# Side-chain changes in a minibinder against a Fic family protein

The target was a Fic family protein from Gammaproteobacteria.

Target sequence: VLDGKRVLGLPREIQEVRNAFSAYEVMPEWQPSLRDDLLAAHALLMHGLIDDAGSYRRGGVGIYRGERLLHMAPPANRVPQLMDDLLAWLSRCELHPLIASCVFHFEFEFIHPFAGGNRRMGRLWQTLI

Starting binder sequence: SNMFSLRAYLRKPGLTNKQALVTLIDALKDRRRELEEAQAAEGEPNPALSFLRGLASNTIDSLEAVKRIFDAQ

Modelled complex:
């Protein structure tokens, strides 16, 4: 019976709250322009919720109407370079952190680098910056 | 090139924080208007357009709040 796994695990909503608390508790130790810290934050935030916690997506994301492509996030094989470029920009940015955080958040959500949890990661990282 | 690359609007050297804020807000309002026109032309909900419009609107709201802080100084 597959039900044993559900009995042993936390309800999804409770797991989400625990993950968020853990991420915010560690947040002062992360540097916002470091890729490894971004990935570690995603691992904490999405622990037990998705299979790819802590790793960029390997699949594409797109929105279609019929056969027309209305919007596609960048191809998965471009995500590492796009994120490295964004993080490098953040490291060099001399604008006020409040402005930089808004630009980063917008670009992060557009790139959509993870299979899940992009909204939560985006908000977390915007707070850190 | 990329209509949703905000960094492209910041390449001009010497931008002050206030100049950057105005530039970004104006660009996002233009993009939001374009998304609203595209949504109206379809006549039915489009999740992609809703996502992009929401992202633009949230970013505008945040930048305008920051601009109010800078204007108060």
């Amino acid at each position: 019976v597959l039900d044993g796994k559900r009995v042993l695990g936390l309800p999804r909503e409770i797991q989400e709250v625990r993950n968020a608390f853990s991420a915010y508790e560690v947040m002062p130790e992360w540097q916002p322009s470091l890729r490894d810290d971004l990935l570690a934050a995603h691992a904490l935030l999405m622990h037990g919720l998705i299979d790819d916690a802590g790793s960029y997506r390997r699949g594409g994301v797109g929105i279609y109407r019929g056969e027309r492509l209305l919007h596609m996030a960048p191809p998965a094989n471009r995500v590492p370079q796009l994120m490295d470029d964004l993080l490098a920009w953040l490291s060099r940015c001399e604008l006020h952190p409040l402005i930089a955080s808004c630009v980063f958040h917008f670009e992060f959500e557009f790139i959509h680098p993870f299979a899940g949890g992009n909204r939560r990661m985006g908000r977390l990282w915007q707070t850190l910056i | 090139s990329n209509m949703f690359s905000l960094r492209a609007y910041l390449r001009k050297p010497g931008l002050t924080n206030k100049q950057a804020l105005v530039t970004l807000i104006d660009a996002l309002k233009d993009r939001r208007r374009e998304l609203e026109e595209a949504q109206a032309a379809e006549g039915e909900p489009n999740p992609a357009l809703s996502f992009l419009r929401g992202l633009a609107s949230n970013t505008i709201d945040s930048l305008e709040a920051v601009k109010r802080i800078f204007d108060a100084q």

All structures and binding effects described here, however plausible, were computed and not measured.

## The helical face around target Val103 and Phe106

Trial 1 introduced L6V/L24S/N46V/F51K and ranked far lower than the template, the best design so far and at this point the starting sequence. In the template, binder Leu6 in helix 1 lay against target Val103 and Phe106, and binder Leu24 in helix 2 also met Val103. The other two positions were peripheral. The variant could not be placed reliably, so the loss of hydrophobic cover over Val103 was only a likely cause.

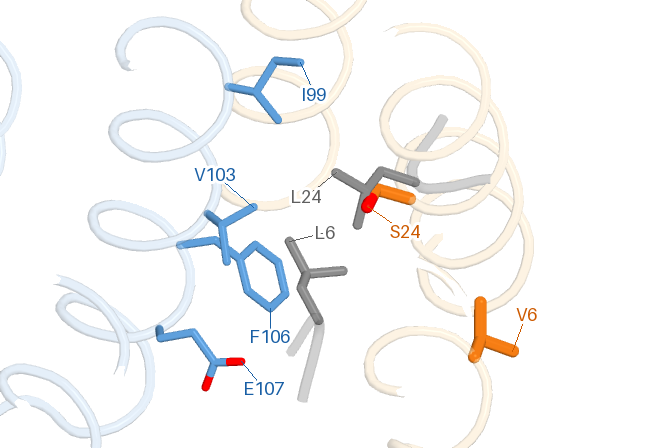
L6V/L24S is laid onto the template's pose near target Ile99, Val103, Phe106 and Glu107, with old side chains gray, new ones orange and target residues blue. Here and below, any dashes link polar atoms that lie close in one sampled model; a bond that most other predictions lack is treated as absent in the text.

In trial 2, N17Y/L24F/L52T/F70L was strongly disfavored by the calculation. Binder Asn17 in helix 2 had hydrogen-bonded to the backbone of target His96, a residue also contacted by binder Phe70 in helix 3. Binder Leu24 and Leu52 had covered target Val103 and Phe110. Rings at positions 17 and 24 may have crowded the interface, although no dependable model of the complex emerged to show it.

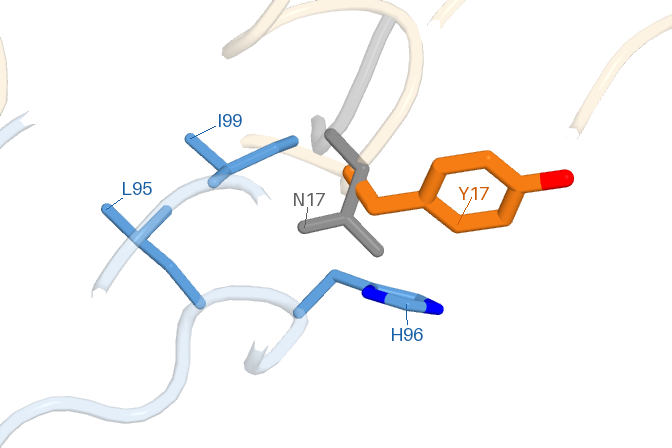
N17Y is shown with target Leu95, His96 and Ile99.

The trial 3 variant, S5D/L28R/E42R/P47D, was predicted to bind much worse, and its binding mode was uncertain. Of the four original residues, only Leu28 in helix 2 had made substantial contact, with target Phe106. Putting a charge into that nonpolar contact was a plausible cost, but one inseparable from the three changes at the rim.

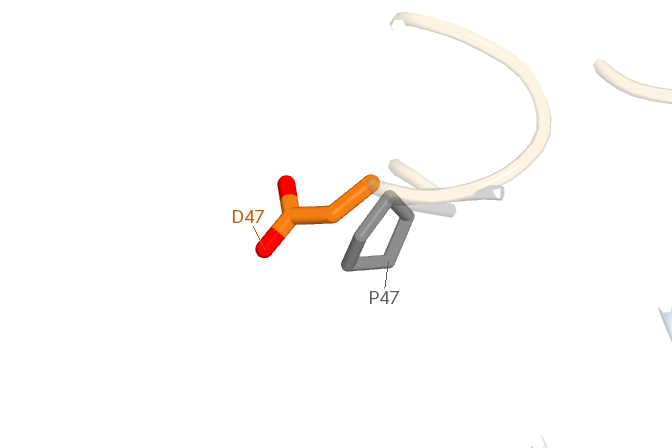
P47D is laid onto the template's pose, with no target residue near enough to draw.

## Binder helix 1 and the surface around target Glu107

Trial 4 tested L6M/R7D/E44M/F70Y, which ranked lower. Binder Arg7 had rested against target Leu86, Trp89 and Glu107, forming a salt bridge and a backbone hydrogen bond with the glutamate. Aspartate, short and charged like Glu107, merely grazed Trp89. Binder Met6 kept the leucine's contacts, whereas Tyr70 lost target His96. A new contact between binder Leu63 and target Ile99 apparently did not offset these losses.

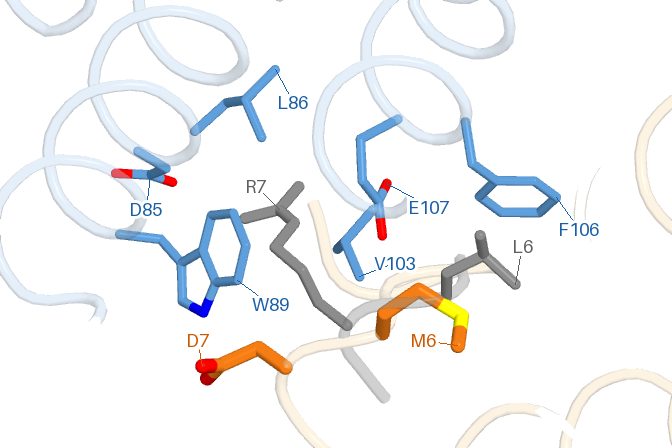
L6M/R7D is shown with target Asp85, Leu86, Trp89, Val103, Phe106 and Glu107.

R7N/E44W/A48L/F51Y, in trial 5, was predicted to destabilize the complex. Binder Asn7 retained target Trp89 and the backbone hydrogen bond, but gave up the salt bridge and the packing against Leu86 and Glu107. Around the start of helix 3, binder Trp44 reached target Arg65, Leu48 moved from target Ile63 to Met72, and Tyr51 touched both of these. The smaller footprint at position 7 may have outweighed the added contacts.

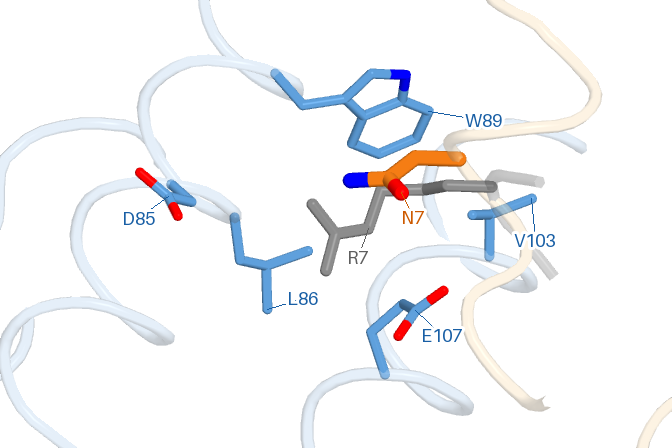
R7N appears beside target Leu86, Trp89 and Glu107.

Trial 6, R7Y/A56G, ranked about level with the template and was not adopted. Binder Tyr7 still covered target Leu86, Trp89 and Glu107, without either of the arginine's polar bonds, and position 56 in helix 3 stayed marginal. Elsewhere, binder Leu55 gained target Phe110 while binder Leu10 lost target Leu95. The result suggested that filling the site mattered more at position 7 than carrying a positive charge.

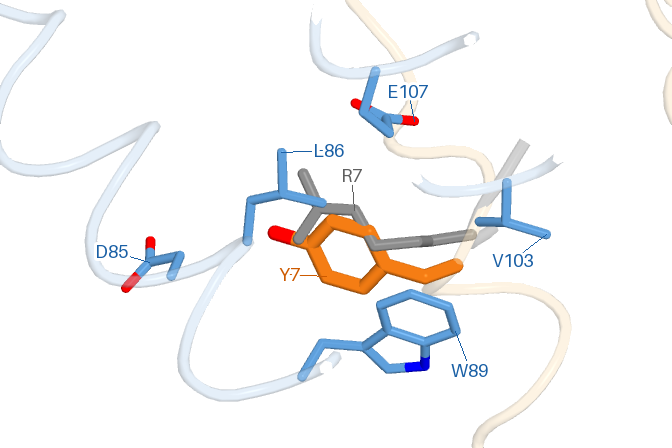
R7Y is shown among target Leu86, Trp89 and Glu107.

With L6F/E42R, trial 7 ranked worse. Binder Phe6 held on to target Phe106 and the backbone hydrogen bond to Glu107, but no longer met Val103. Binder Arg42, late in helix 2, only brushed target Arg65, Arg68 and Leu70. A flat ring may have fitted less well than leucine, and repulsion between the arginines could also have contributed.

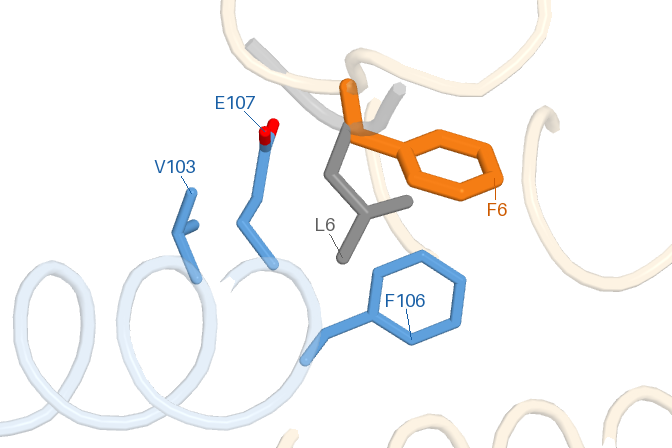
L6F is shown with target Val103, Phe106 and Glu107.

Trial 8 combined F4Y/L6A/L15M/E42D and was disfavored by the calculation. Binder Ala6 also lost target Val103, presumably for lack of reach. In the binder's N-terminal loop, Phe4 had sat against target Phe106 and Phe110, whereas the more polar tyrosine kept only a glancing contact with Phe106. Positions 15 and 42 made little or no contact before or after, so thinner hydrophobic packing was the likelier explanation.

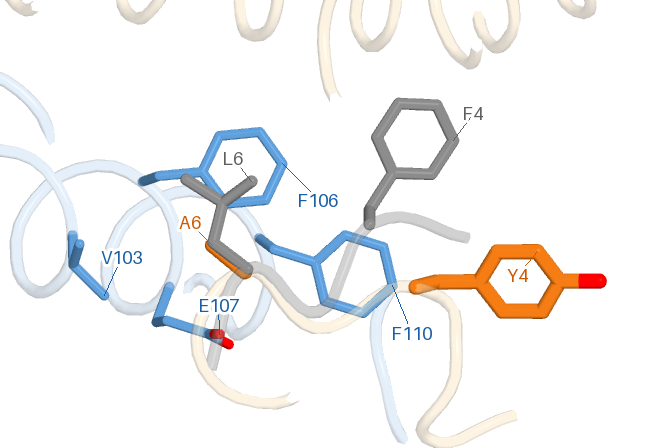
F4Y/L6A appears with target Val103, Phe106, Glu107 and Phe110.

In trial 9, R7Y/N17F/P45Y/F51Y ranked far lower and gave no trustworthy bound structure. Binder Tyr7 had been tolerated in trial 6, and Tyr51 had been compatible with a defined complex in trial 5. Suspicion therefore fell on the loop change at position 45 and especially on Phe17, whose side chain cannot hydrogen-bond to target His96. Both variants with a ring at position 17 fared badly, though neither isolated it.

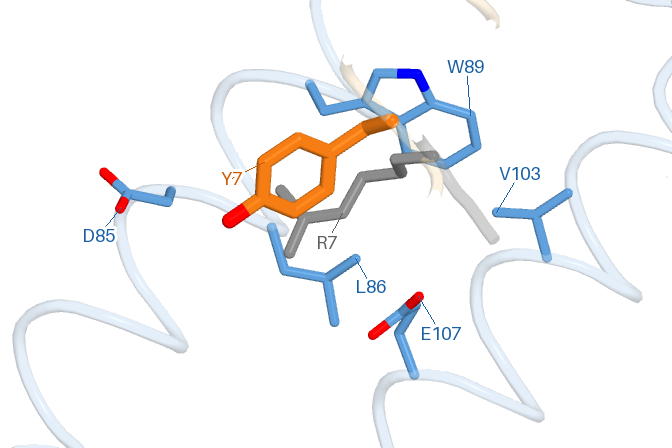
R7Y is drawn with target Asp85, Leu86, Trp89, Val103 and Glu107.

## Binder helices 2 and 3 and their connecting loop

The L24I/S62V variant of trial 10 was predicted to bind worse. Binder Leu24 had been seated on target Val103, but isoleucine only skimmed Val103 and Ile99. In helix 3, binder Val62 made fuller contact with target Cys102 than serine had. Because leucine and isoleucine differ in branching and not in size, the result hinted that shape mattered at position 24.

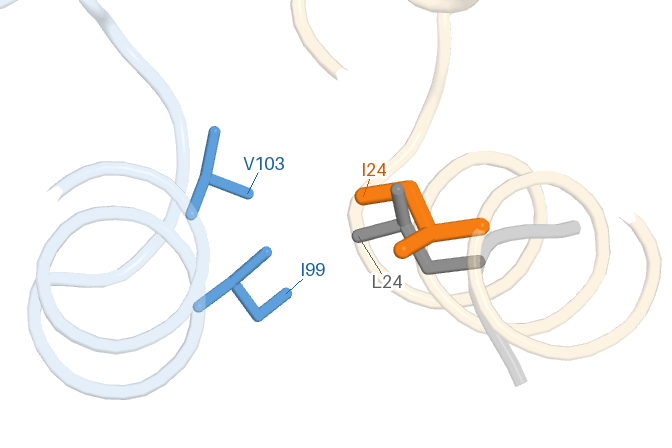
L24I is shown with target Ile99 and Val103.

Trial 11 made Q39E/E44G and left the ranking essentially unchanged, so the template was retained. Neither binder position, in helix 2 and the following loop, touched the target consistently before or after, in keeping with the neutral outcome.

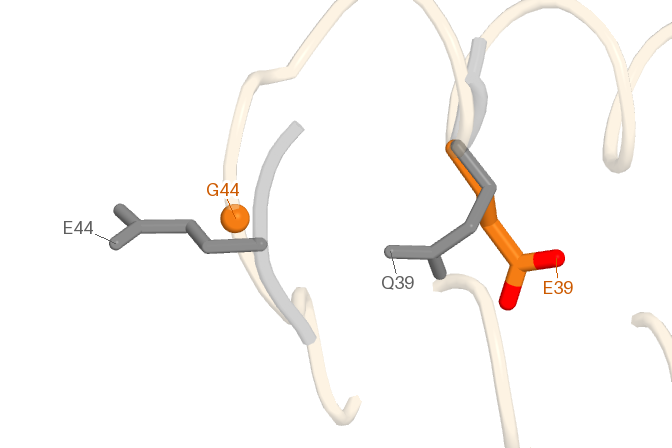
Q39E/E44G is shown with the old binder laid onto the new pose and no target residue within drawing range.

For trial 12, R7E/L21E/L28N/L52Y was predicted to destabilize the complex severely. The three binder leucines had covered target Ile99, Phe106 and Phe110, respectively, and two of them became charged or polar. Binder Glu7 also reversed the charge that had paired with target Glu107. Lost hydrophobic burial and charge repulsion were both reasonable explanations, but the variant's placement was too uncertain to check them.

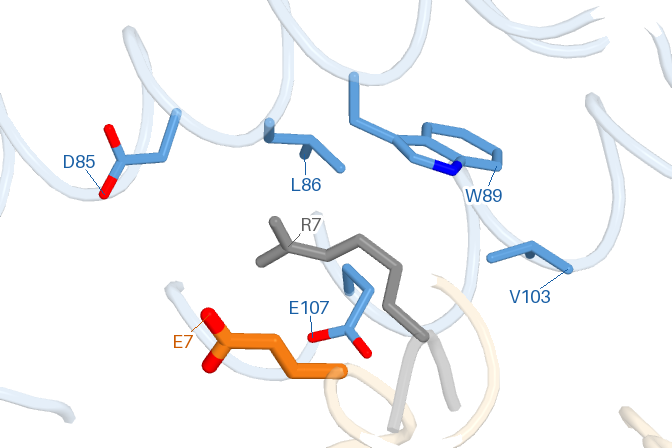
R7E appears near target Asp85, Trp89 and Glu107.

## The aromatic patch at target Phe106 and Phe110 and its surroundings

Trial 13 paired L6Q/L55W and ranked far worse, with no well-defined complex. Glutamine brought a polar amide to the site where binder Leu6 had met target Val103 and Phe106. Binder Leu55 in helix 3 had lain against target Phe106 and Glu109, where tryptophan may have been too bulky. Either change could have disturbed the packing around Phe106.

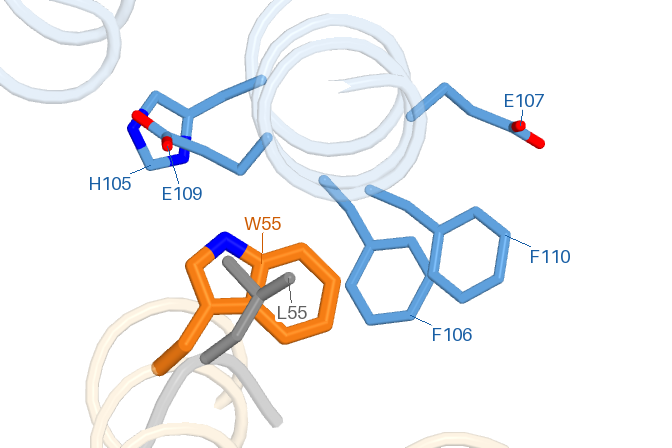
L55W is laid onto the template's pose beside target His105, Phe106, Glu109 and Phe110.

Trial 14 paired T23I/R31Y and ranked higher, becoming the new template. Neither of these helix 2 positions had made a lasting contact. Binder Tyr31 now rested against target Phe106, and the unchanged binder Met3 gained target Pro74. Adding a ring to the aromatic patch was the most direct explanation, although Ile23, still out of contact, may have helped through the binder's own fold.

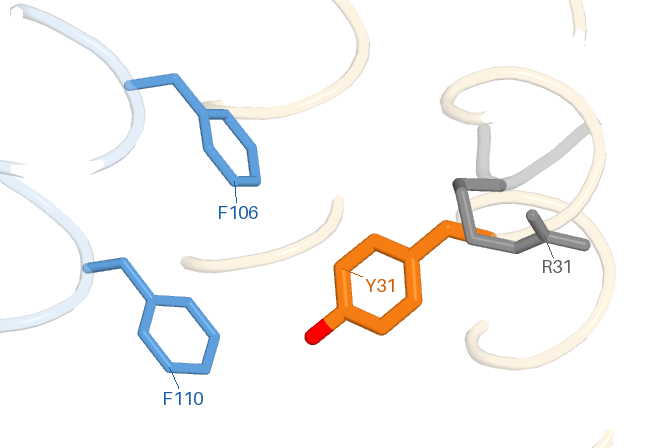
R31Y is shown with target Phe106 and Phe110.

Against this template, M3V/L21Y in trial 15 was predicted to bind worse. Binder Met3 had extended from the N-terminal loop to target Pro74 and Phe110. The shorter valine held neither, and neighboring binder Phe4 also lost Phe110. Binder Tyr21 kept the leucine's contact with target Ile99, so the contacts pointed mainly to a loosened loop.

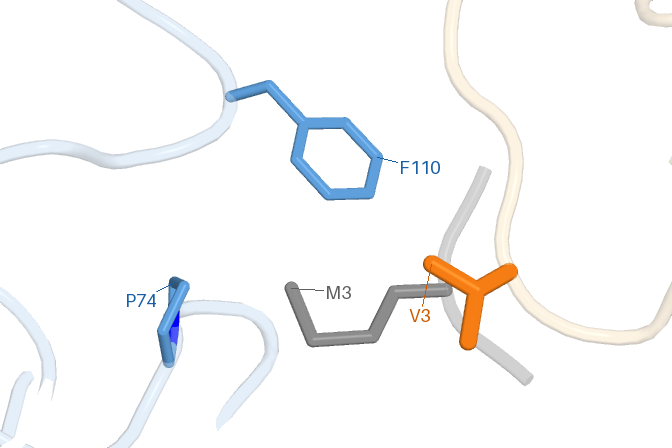
M3V appears with target Pro74 and Phe110.

Trial 16 applied R7I/A41K/L52N/E64K to the same template, was favored by the calculation and was carried forward. Binder Ile7 lost the salt bridge but preserved the packing against target Leu86, Trp89 and Glu107, along with the backbone hydrogen bond. Helix 1 seemed to settle more snugly, as binder Leu6 gained packing with target Glu107 and binder Leu10 with target Trp89 and Val103. Binder Asn52 still met target Phe110, and neither lysine engaged the target. A better nonpolar fit at position 7 was plausible, but no change was tested alone.

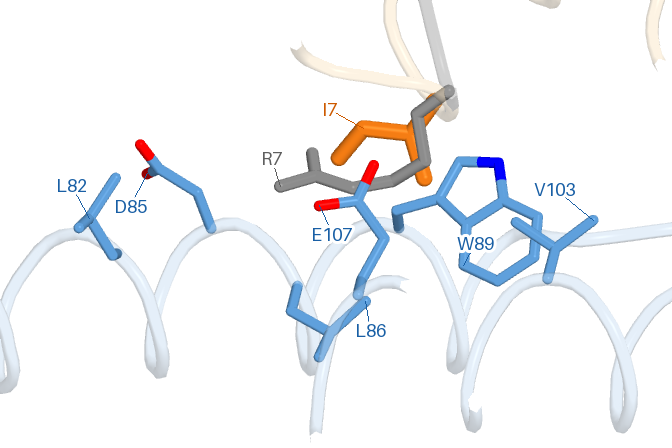
R7I is shown with target Leu82, Leu86, Trp89, Val103 and Glu107.

## The interface as a whole

The best design came from trial 16. It carried R7I/T23I/R31Y/A41K/L52N/E64K and ranked far higher than the starting binder, with a confidently predicted interface.

Final binder sequence: SNMFSLIAYLRKPGLTNKQALVILIDALKDYRRELEEAQAKEGEPNPALSFNRGLASNTIDSLKAVKRIFDAQ

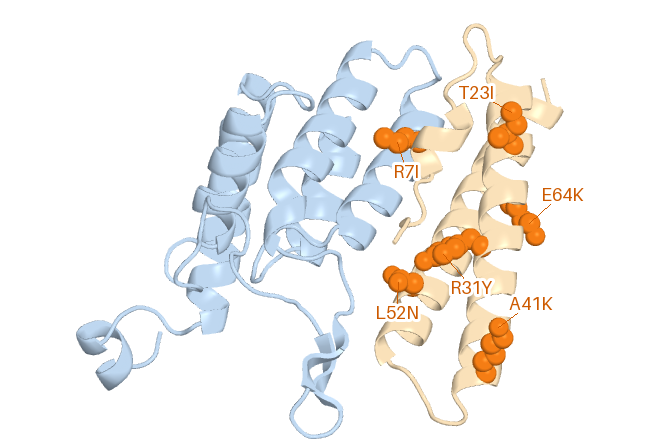
The final complex is shown with the target pale blue, the binder pale orange and side chains that differ from the start as orange spheres.

The predictions favored a binder that covered the target's hydrophobic helical surface with closely fitting side chains, although every positional preference was inferred from combined changes. At the center, binder Leu6 and Leu24 met target Val103, while binder Phe4, Leu28, Tyr31, Leu55 and Thr59 surrounded target Phe106. Position 7 suited a side chain able to span target Leu86, Trp89 and Glu107, and the salt bridge there was dispensable. On the flanks, the favored designs kept the long Met3 against target Pro74 and the hydrogen-bonding Asn17, together with Phe70, at target His96. Position 52 accepted leucine or asparagine. Binder Glu42 and Glu44 formed salt bridges with target Arg65 in the final model, but an earlier variant lacking Glu44 had ranked about the same as its template.

The calculation disfavored variants that replaced leucine at position 6 or 24, even with another nonpolar residue, or that shortened Met3 or added a hydroxyl to Phe4. It likewise argued against acidic or small polar residues at position 7, aromatic rings at position 17, polar or charged residues at positions 21 and 28, and extra bulk at position 55.